# A nanobody against the RNA-binding protein KhpA

Near the end of the bacterial RNA-binding protein KhpA, an isoleucine sits in a strand whose backbone is open to pairing with another chain. Around it lie a sheet with hydrophobic patches and a helical surface bearing arginines. Every structure and outcome here is computed from modelled interfaces, and none is measured.

The target's sequence: MFKELVEQIAKAIADHPDKVQVTEVVGERTCVLELRVAPEDLGKIIGRQGRTARAIRTILSAAATKQGKRAVLEILE

The starting nanobody: EVQLLESGGGLVQPGGSLRLSCAASGRTFDIYAMGWFRQAPGKGREFVATIGVVRGSTYYGDSVKGRFTISRDNSKNTAYLQMNSLRAEDTAVYYCAASEISIIGRYSEEYYDYWGQGTQVTVSS

The predicted pose of the binder on its target:
């Protein structure tokens, strides 16, 4: 499941892994992974110029392509 | 990889309206968060509006909220900015932007990967 994938990556990065929440919103061929983290972890999850967030999205996209789907990462405050 | 081309700019009187279009070419448009930024002479780029992917949630800069509406049509690979009640301070080059990630609450230009060349909007009496 894409939810567990994003959860494990975010928990590995976050200082407060117990506050990581991932919600999967499923469309027909696209799903959105909504990632919430502690406010103090948001910078780590995003990274400079968004580099960390883009890396997570790249991994998510590769996993989604294997299943013939498209996936989008949304990061929420 | 997406290429963006803005259109619809021009000269308009205060109180008037314009609709900007951002045509996207290249790979899958429907996975990008789309945004509009503007740059007035002598200023940095200012966030104007963004629209998300599946949910299509919209967010606006404080200076344009209530007057501008962002939308997208995935079947036409196009994003739009409807600008109403235009003011002289809206005069700027308007840029369409696209991002592979959506970060709610963070609308800095550094989070957008692809940019159009811009279209001039001039509001003058």
């Amino acid at each position: 499941m894409f939810k567990e994938l994003v959860e494990q990556i975010a928990k590995a990065i976050a200082d407060h892994p117990d506050k990581v929440q991932v919600t999967e919103v499923v469309g027909e061929r696209t799903c959105v992974l909504e990632l919430r983290v502690a406010p103090e972890d948001l910078g780590k999850i995003i990274g400079r110029q968004g580099r960390t967030a883009r890396a997570i999205r790249t991994i998510l996209s590769a996993a989604a392509t294997k299943q013939g789907k498209r996936a989008v990462l949304e990061i929420l405050e | 990889e997406v290429q963006l081309l803005e259109s619809g700019g021009g000269l308009v009187q205060p109180g008037g309206s314009l609709r900007l279009s951002c045509a996207a070419s290249g790979r899958t448009f429907d996975i990008y968060a789309m945004g509009w930024f503007r740059q007035a002479p002598g200023k940095g780029r200012e966030f104007v509006a963004t629209i998300g992917v599946v949910r299509g949630s919209t967010y606006y800069g404080d200076s344009v909220k209530g007057r501008f509406t962002i939308s997208r049509d995935n079947s036409k690979n196009t994003a739009y900015l409807q600008m109403n009640s235009l003011r002289a301070e809206d005069t700027a080059v308007y840029y369409c932007a696209a991002s592979e990630i959506s970060i709610i609450g963070r609308y800095s230009e550094e989070y957008y990967d692809y940019w159009g060349q811009g279209t001039q909007v001039t509001v003058s009496s």

Numbering runs sequentially along each chain, without an antibody scheme. That isoleucine is the target's I75, and the binder's CDR3 pairs with it while reaching toward the target's I46, R54 and R57. CDR1 and CDR2 lie across the sheet. Each trial mutates the running best, initially the starting design.

## The outer residues of CDR3

What does D113S, at the base of CDR3, do? It is predicted to be harmless. The aspartate's salt bridge with the target's R54 becomes a hydrogen bond from serine, so a neutral polar partner seems sufficient. The mutation is not kept.

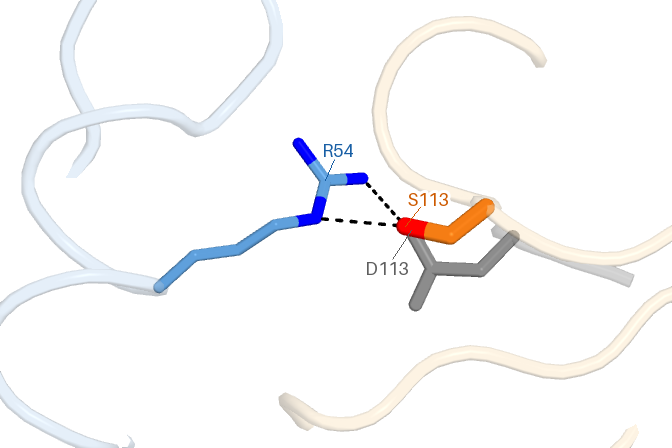
D113S beside the target's R54, with the old side chain gray, the new one orange and target residues blue. These views use one predicted model apiece and draw its polar contacts as dashes; some don't hold up in repeat predictions, and the text doesn't count them.

How do R106K, S108D and E109P fare together in CDR3? Predicted affinity barely moves, and they are set aside. Lysine still touches the target's I46, though it gives up L42. Binder positions 108 and 109 have no lasting contact before or after, which may explain their tolerance.

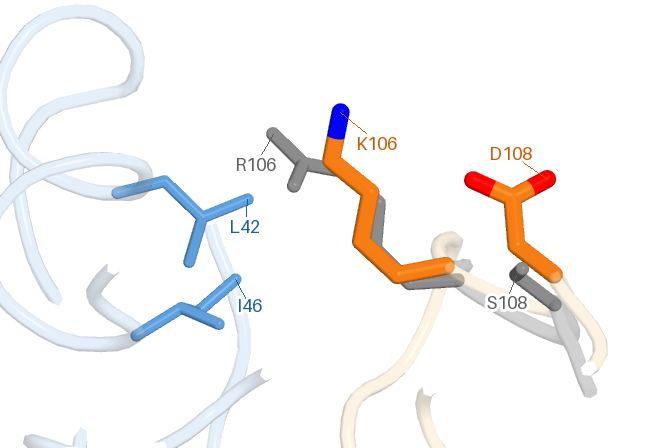
R106K and S108D, with the target's L42 and I46.

What about E100S, R106L and E110N in the same loop? This trial underperforms in silico and is dropped. The original residues meet the target's R57, L42, I46, Q49 and R54, but the mutant cannot be placed reliably. Removing acids near target arginines could be costly, though no single mutation can be blamed.

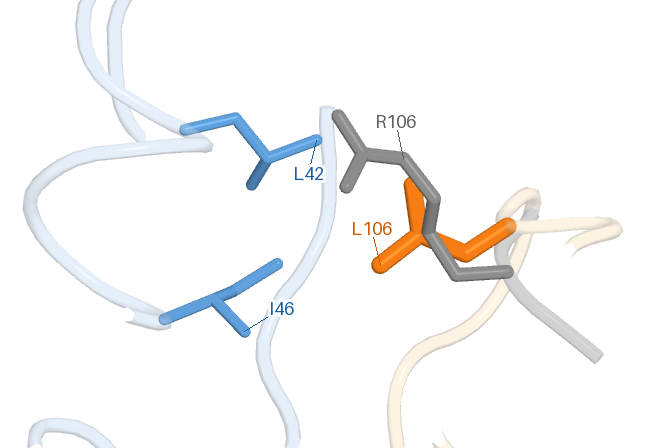
R106L, with the target's L42 and I46.

## CDR1 and CDR2 on the sheet

Does T28V in CDR1 matter? The model finds the design about as likely to bind as before. Threonine only grazes the target's R70, whereas the similarly sized valine rests against it. The added contact brings no evident gain, so the starting design remains the running best.

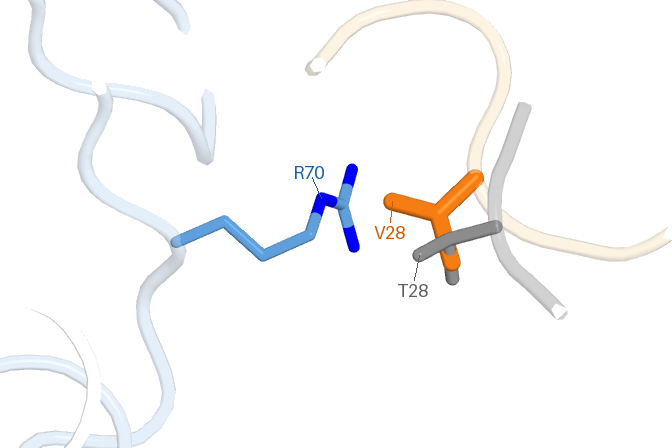
T28V, with the target's R70.

What follows from I31M in CDR1 with G52T and V54L in CDR2? The trio is predicted to boost binding and becomes the running best. Methionine retains contact with the target's R70 and V72, while threonine settles against E74, which glycine hardly reaches. Leucine extends valine's contact with the target's V32 to V25, V26 and G27. Fuller coverage of the sheet is a plausible reason, although the contributions cannot be separated.

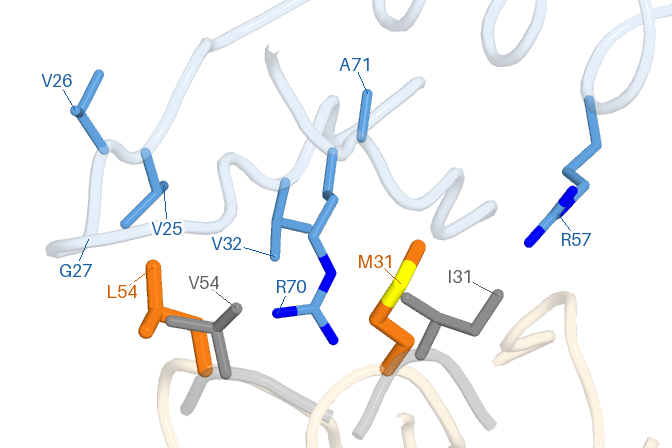
V54L and I31M, with target residues including V25, V26, G27, V32 and R70.

Now what happens with M31T, L54I and R106K, spread across the loops? Predicted affinity decreases, and none is kept. The shorter threonine loses the target's V72. Isoleucine, branched nearer its backbone than leucine, leaves V25, V26 and G27 for T30 and C31, retaining V32, while lysine trades L42 for I46. Since R106K is tolerated earlier, the changes on the sheet are the likelier cause.

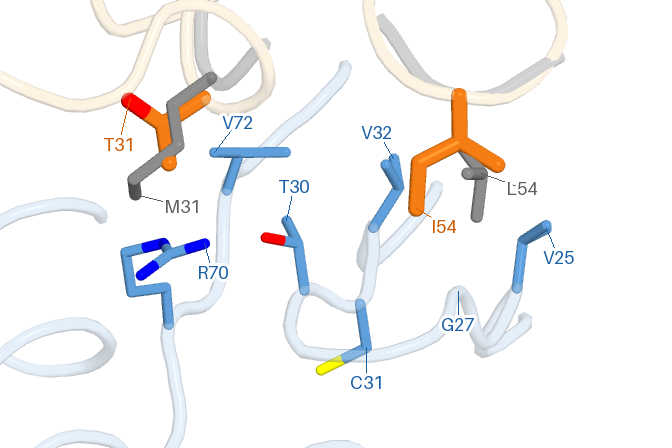
L54I and M31T, with target residues including V25, T30, C31, V32, R70 and V72.

## CDR3 along the terminal strand

What is the effect of I104Q in CDR3? It leaves predicted binding essentially unchanged and is not adopted. Glutamine preserves the backbone pairing with the target's I75 and the contact with L76, adding a hydrogen bond to the backbone of E77. Main-chain pairing can survive a change of side chain, which may be why a polar residue fits.

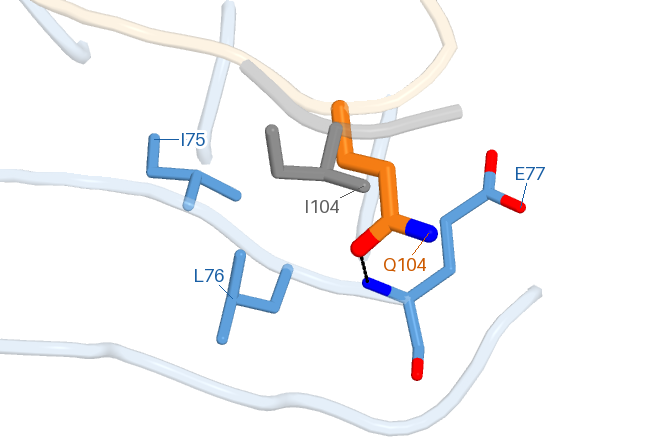
I104Q, with the target's I75, L76 and E77.

And S102Y, in the same stretch? It is predicted to boost binding greatly and joins the running best. Serine pairs with the backbone of the target's L73 and I75 and touches E74. Tyrosine gives up the L73 bond but keeps the others and reaches L76. Its broad ring probably covers strand surface that serine leaves exposed, and this time the gain belongs to a single mutation.

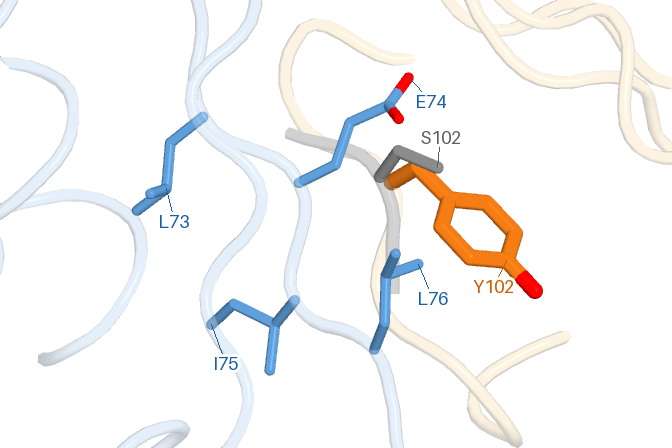
S102Y, with the target's L73, E74, I75 and L76.

How do its neighbours respond to I101F and I103T? Predicted affinity decreases sharply, so both are discarded. The binder's I101 nestles among the target's A53, R54, R57, L73 and I75, and phenylalanine loses R57 and I75. Threonine at 103 keeps I46 but also loses I75. This hollow between helix and strand may suit aliphatic side chains better than a rigid ring or a small polar group.

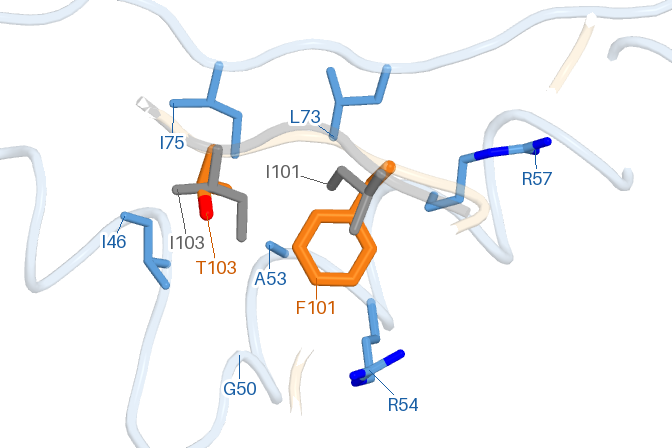
I101F and I103T, with target residues including I46, A53, R54, R57, L73 and I75.

What if T52N in CDR2 accompanies Y102S and I103S? By the model, the design is far less likely to bind, and it is dropped. No dependable arrangement emerges to compare with the old contacts at the target's I46, E74, I75 and L76. Undoing the tyrosine's gain presumably contributes, and a second serine removes more nonpolar surface.

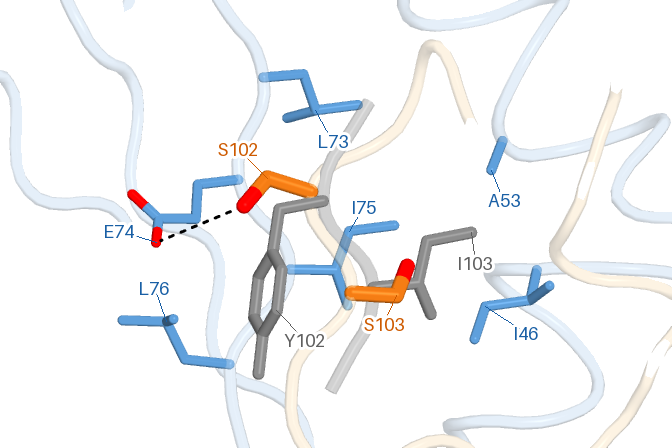
Y102S and I103S, with target residues including I46, E74, I75 and L76.

## The flanks of the interface

Where do R27H in CDR1 and L54P in CDR2 lead? The pair is predicted to be very harmful and is left behind. Histidine, like arginine, only brushes the target's R70. Proline retains V32 but loses V25, and the binder's nearby T52 and V53 lose contact with the target's E74 and V32. Proline's constrained backbone may reshape CDR2, making it the stronger suspect.

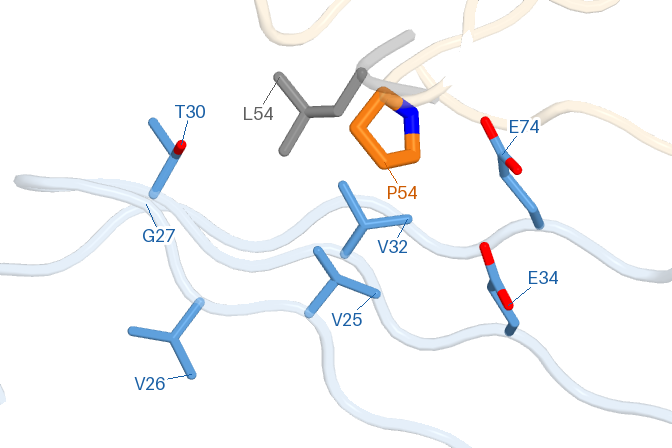
L54P, with target residues including V25, V32 and E74.

Back at the base of CDR3, what does D113L do? It underperforms badly in silico and is not kept. Leucine lies against the target's R54 but cannot replace the salt bridge or accept a hydrogen bond. Given that serine is tolerated here in the starting design, the arginine appears to need a polar partner, charged or otherwise.

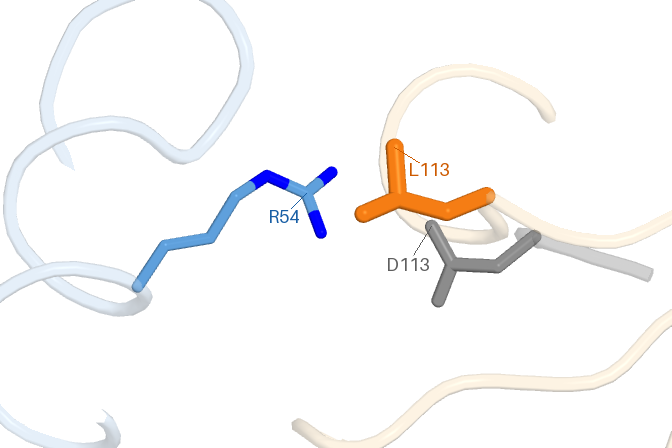
D113L, with the target's R54.

How does the binder take T28K, R55K and I104Y, one in each loop? They are predicted to be harmless, with no gain to carry forward. Position 28 still only skims the target's R70, and lysine at 55 preserves the V25 contact and the salt bridge with E34. Tyrosine keeps the backbone pairing with the target's I75 and lies against L76 and E77. The main interactions survive, which probably explains the tie.

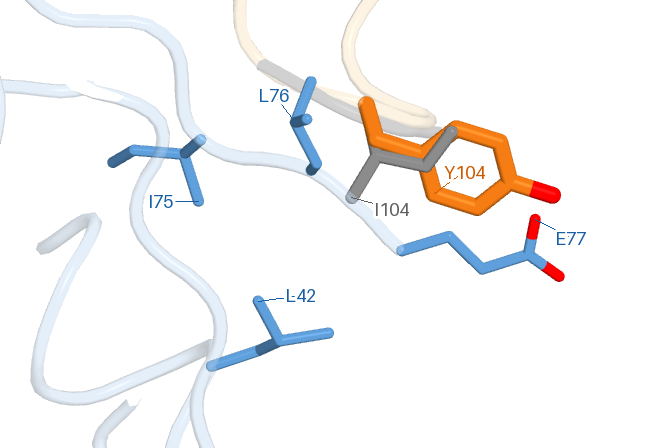
I104Y, with the target's L42, I75, L76 and E77.

## The strand and its surroundings

What comes of Y102K, I104W and Y111H in CDR3? Predicted affinity decreases steeply, and the running best stands. The old residues cover the target's E74 through E77 and Q49, but the model finds no convincing placement for the mutant. Losing the ring at 102 may matter, though the bulky tryptophan or the histidine could also be responsible.

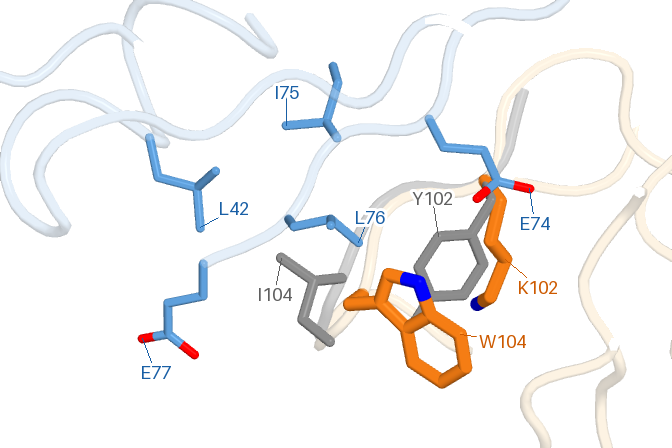
I104W and Y102K, with target residues including E74, I75, L76 and E77.

Next, how about D30E in CDR1 with E100Q and Y102L in CDR3? The set is predicted to diminish binding greatly and is discarded. Glutamate keeps the salt bridge with the target's R70 but loses the hydrogen bond to T30. Glutamine retains a backbone-mediated bond with the target's R57 but no longer rests against it. Leucine still pairs with I75 yet leaves E74 and L76 uncovered, suggesting that backbone pairing alone cannot replace the tyrosine.

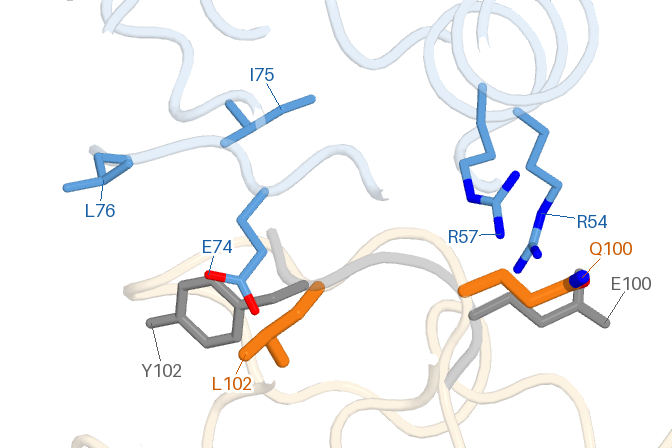
Y102L and E100Q, with the target's R54, R57, E74, I75 and L76.

What do D30A in CDR1 and R55L in CDR2 bring? By the model, binding becomes much less likely, and neither is retained. Alanine abandons the target's T30 and R70, while leucine loses V25 and scarcely reaches E34. Both mutations remove a salt bridge, whereas the tolerated R55K keeps its bridge, so charge pairing along the sheet probably matters.

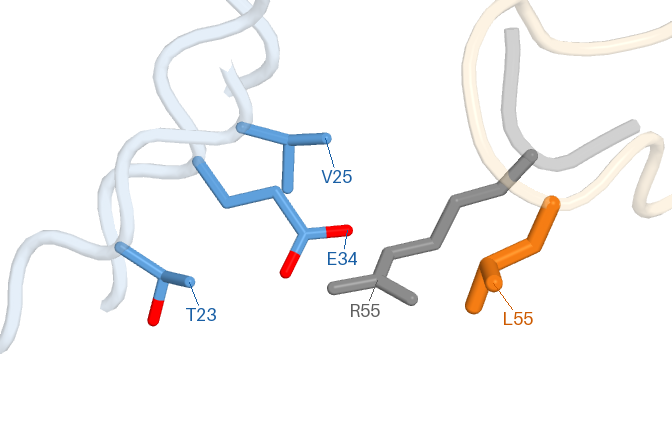
R55L, with the target's T23, V25 and E34.

What is the result of I101R with I104F in CDR3? This trial underperforms heavily in silico and is dropped. The isoleucines occupy the hollow and the terminal strand, but their replacements yield no trustworthy complex. Arginine at 101 would bring positive charge into a partly hydrophobic spot beside the target's R54 and R57, a plausible source of trouble.

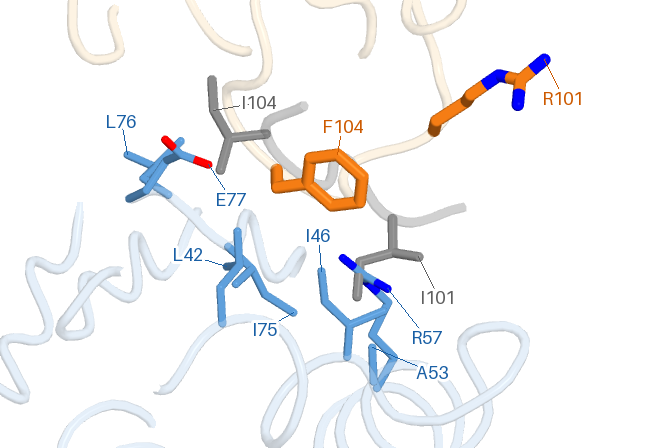
I104F and I101R, with target residues including A53, R57, I75, L76 and E77.

And if I104F comes with S57R in CDR2? The pair is predicted to be helpful and becomes the running best. Serine has no lasting contact, whereas the binder's new R57 forms a salt bridge with the target's E34 and touches L76, despite the like charge of the target's R36 nearby. Phenylalanine keeps the I75 backbone pairing and the L76 and E77 contacts. Arginine's new reach may explain the gain, though neither mutation is tried alone. Phenylalanine's acceptance here also points toward I101R in the preceding trial.

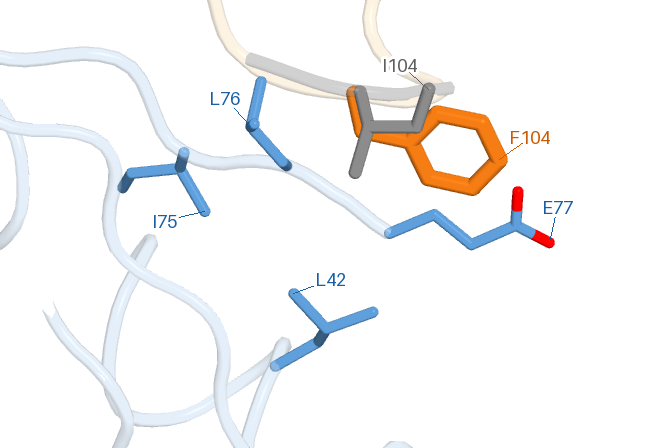
I104F, with the target's L42, I75, L76 and E77.

## What KhpA wants from a binder

The best design overall carries I31M, G52T, V54L, S57R, S102Y and I104F. It far outperforms the start in silico, with a confidently modelled interface.

Its sequence: EVQLLESGGGLVQPGGSLRLSCAASGRTFDMYAMGWFRQAPGKGREFVATITVLRGRTYYGDSVKGRFTISRDNSKNTAYLQMNSLRAEDTAVYYCAASEIYIFGRYSEEYYDYWGQGTQVTVSS

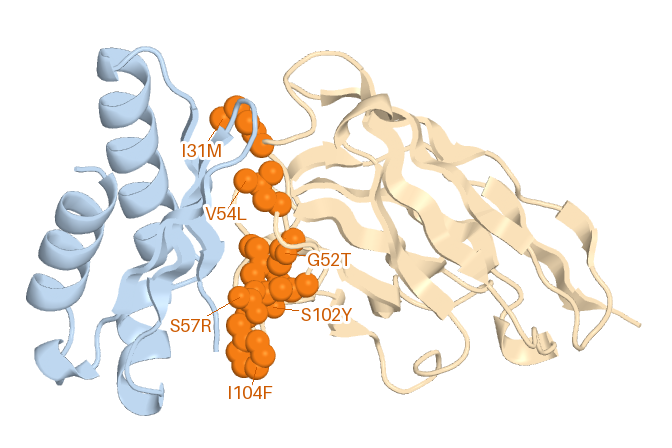
The final complex, with the target pale blue, the binder pale orange and the side chains that differ from the start as orange spheres.

The predictions favor a CDR3 that pairs with the backbone of the target's I75, with tyrosine at binder position 102 covering E74 and L76. They favor isoleucines at 101 and 103, facing the helical surface, while 104 accepts glutamine, tyrosine or phenylalanine. On the sheet, the favored combination is methionine at 31, threonine at 52 and leucine at 54.

Around this core, the model prefers aspartate at binder position 30, near the target's T30 and R70, and positive side chains at 55 and 57 facing E34. Position 113 needs a polar partner for the target's R54, with leucine clearly disfavored. On evidence from combined mutations, the predictions also advise against bulk or charge at 101, small polar residues at 103, proline at 54, and giving up the ring at 102.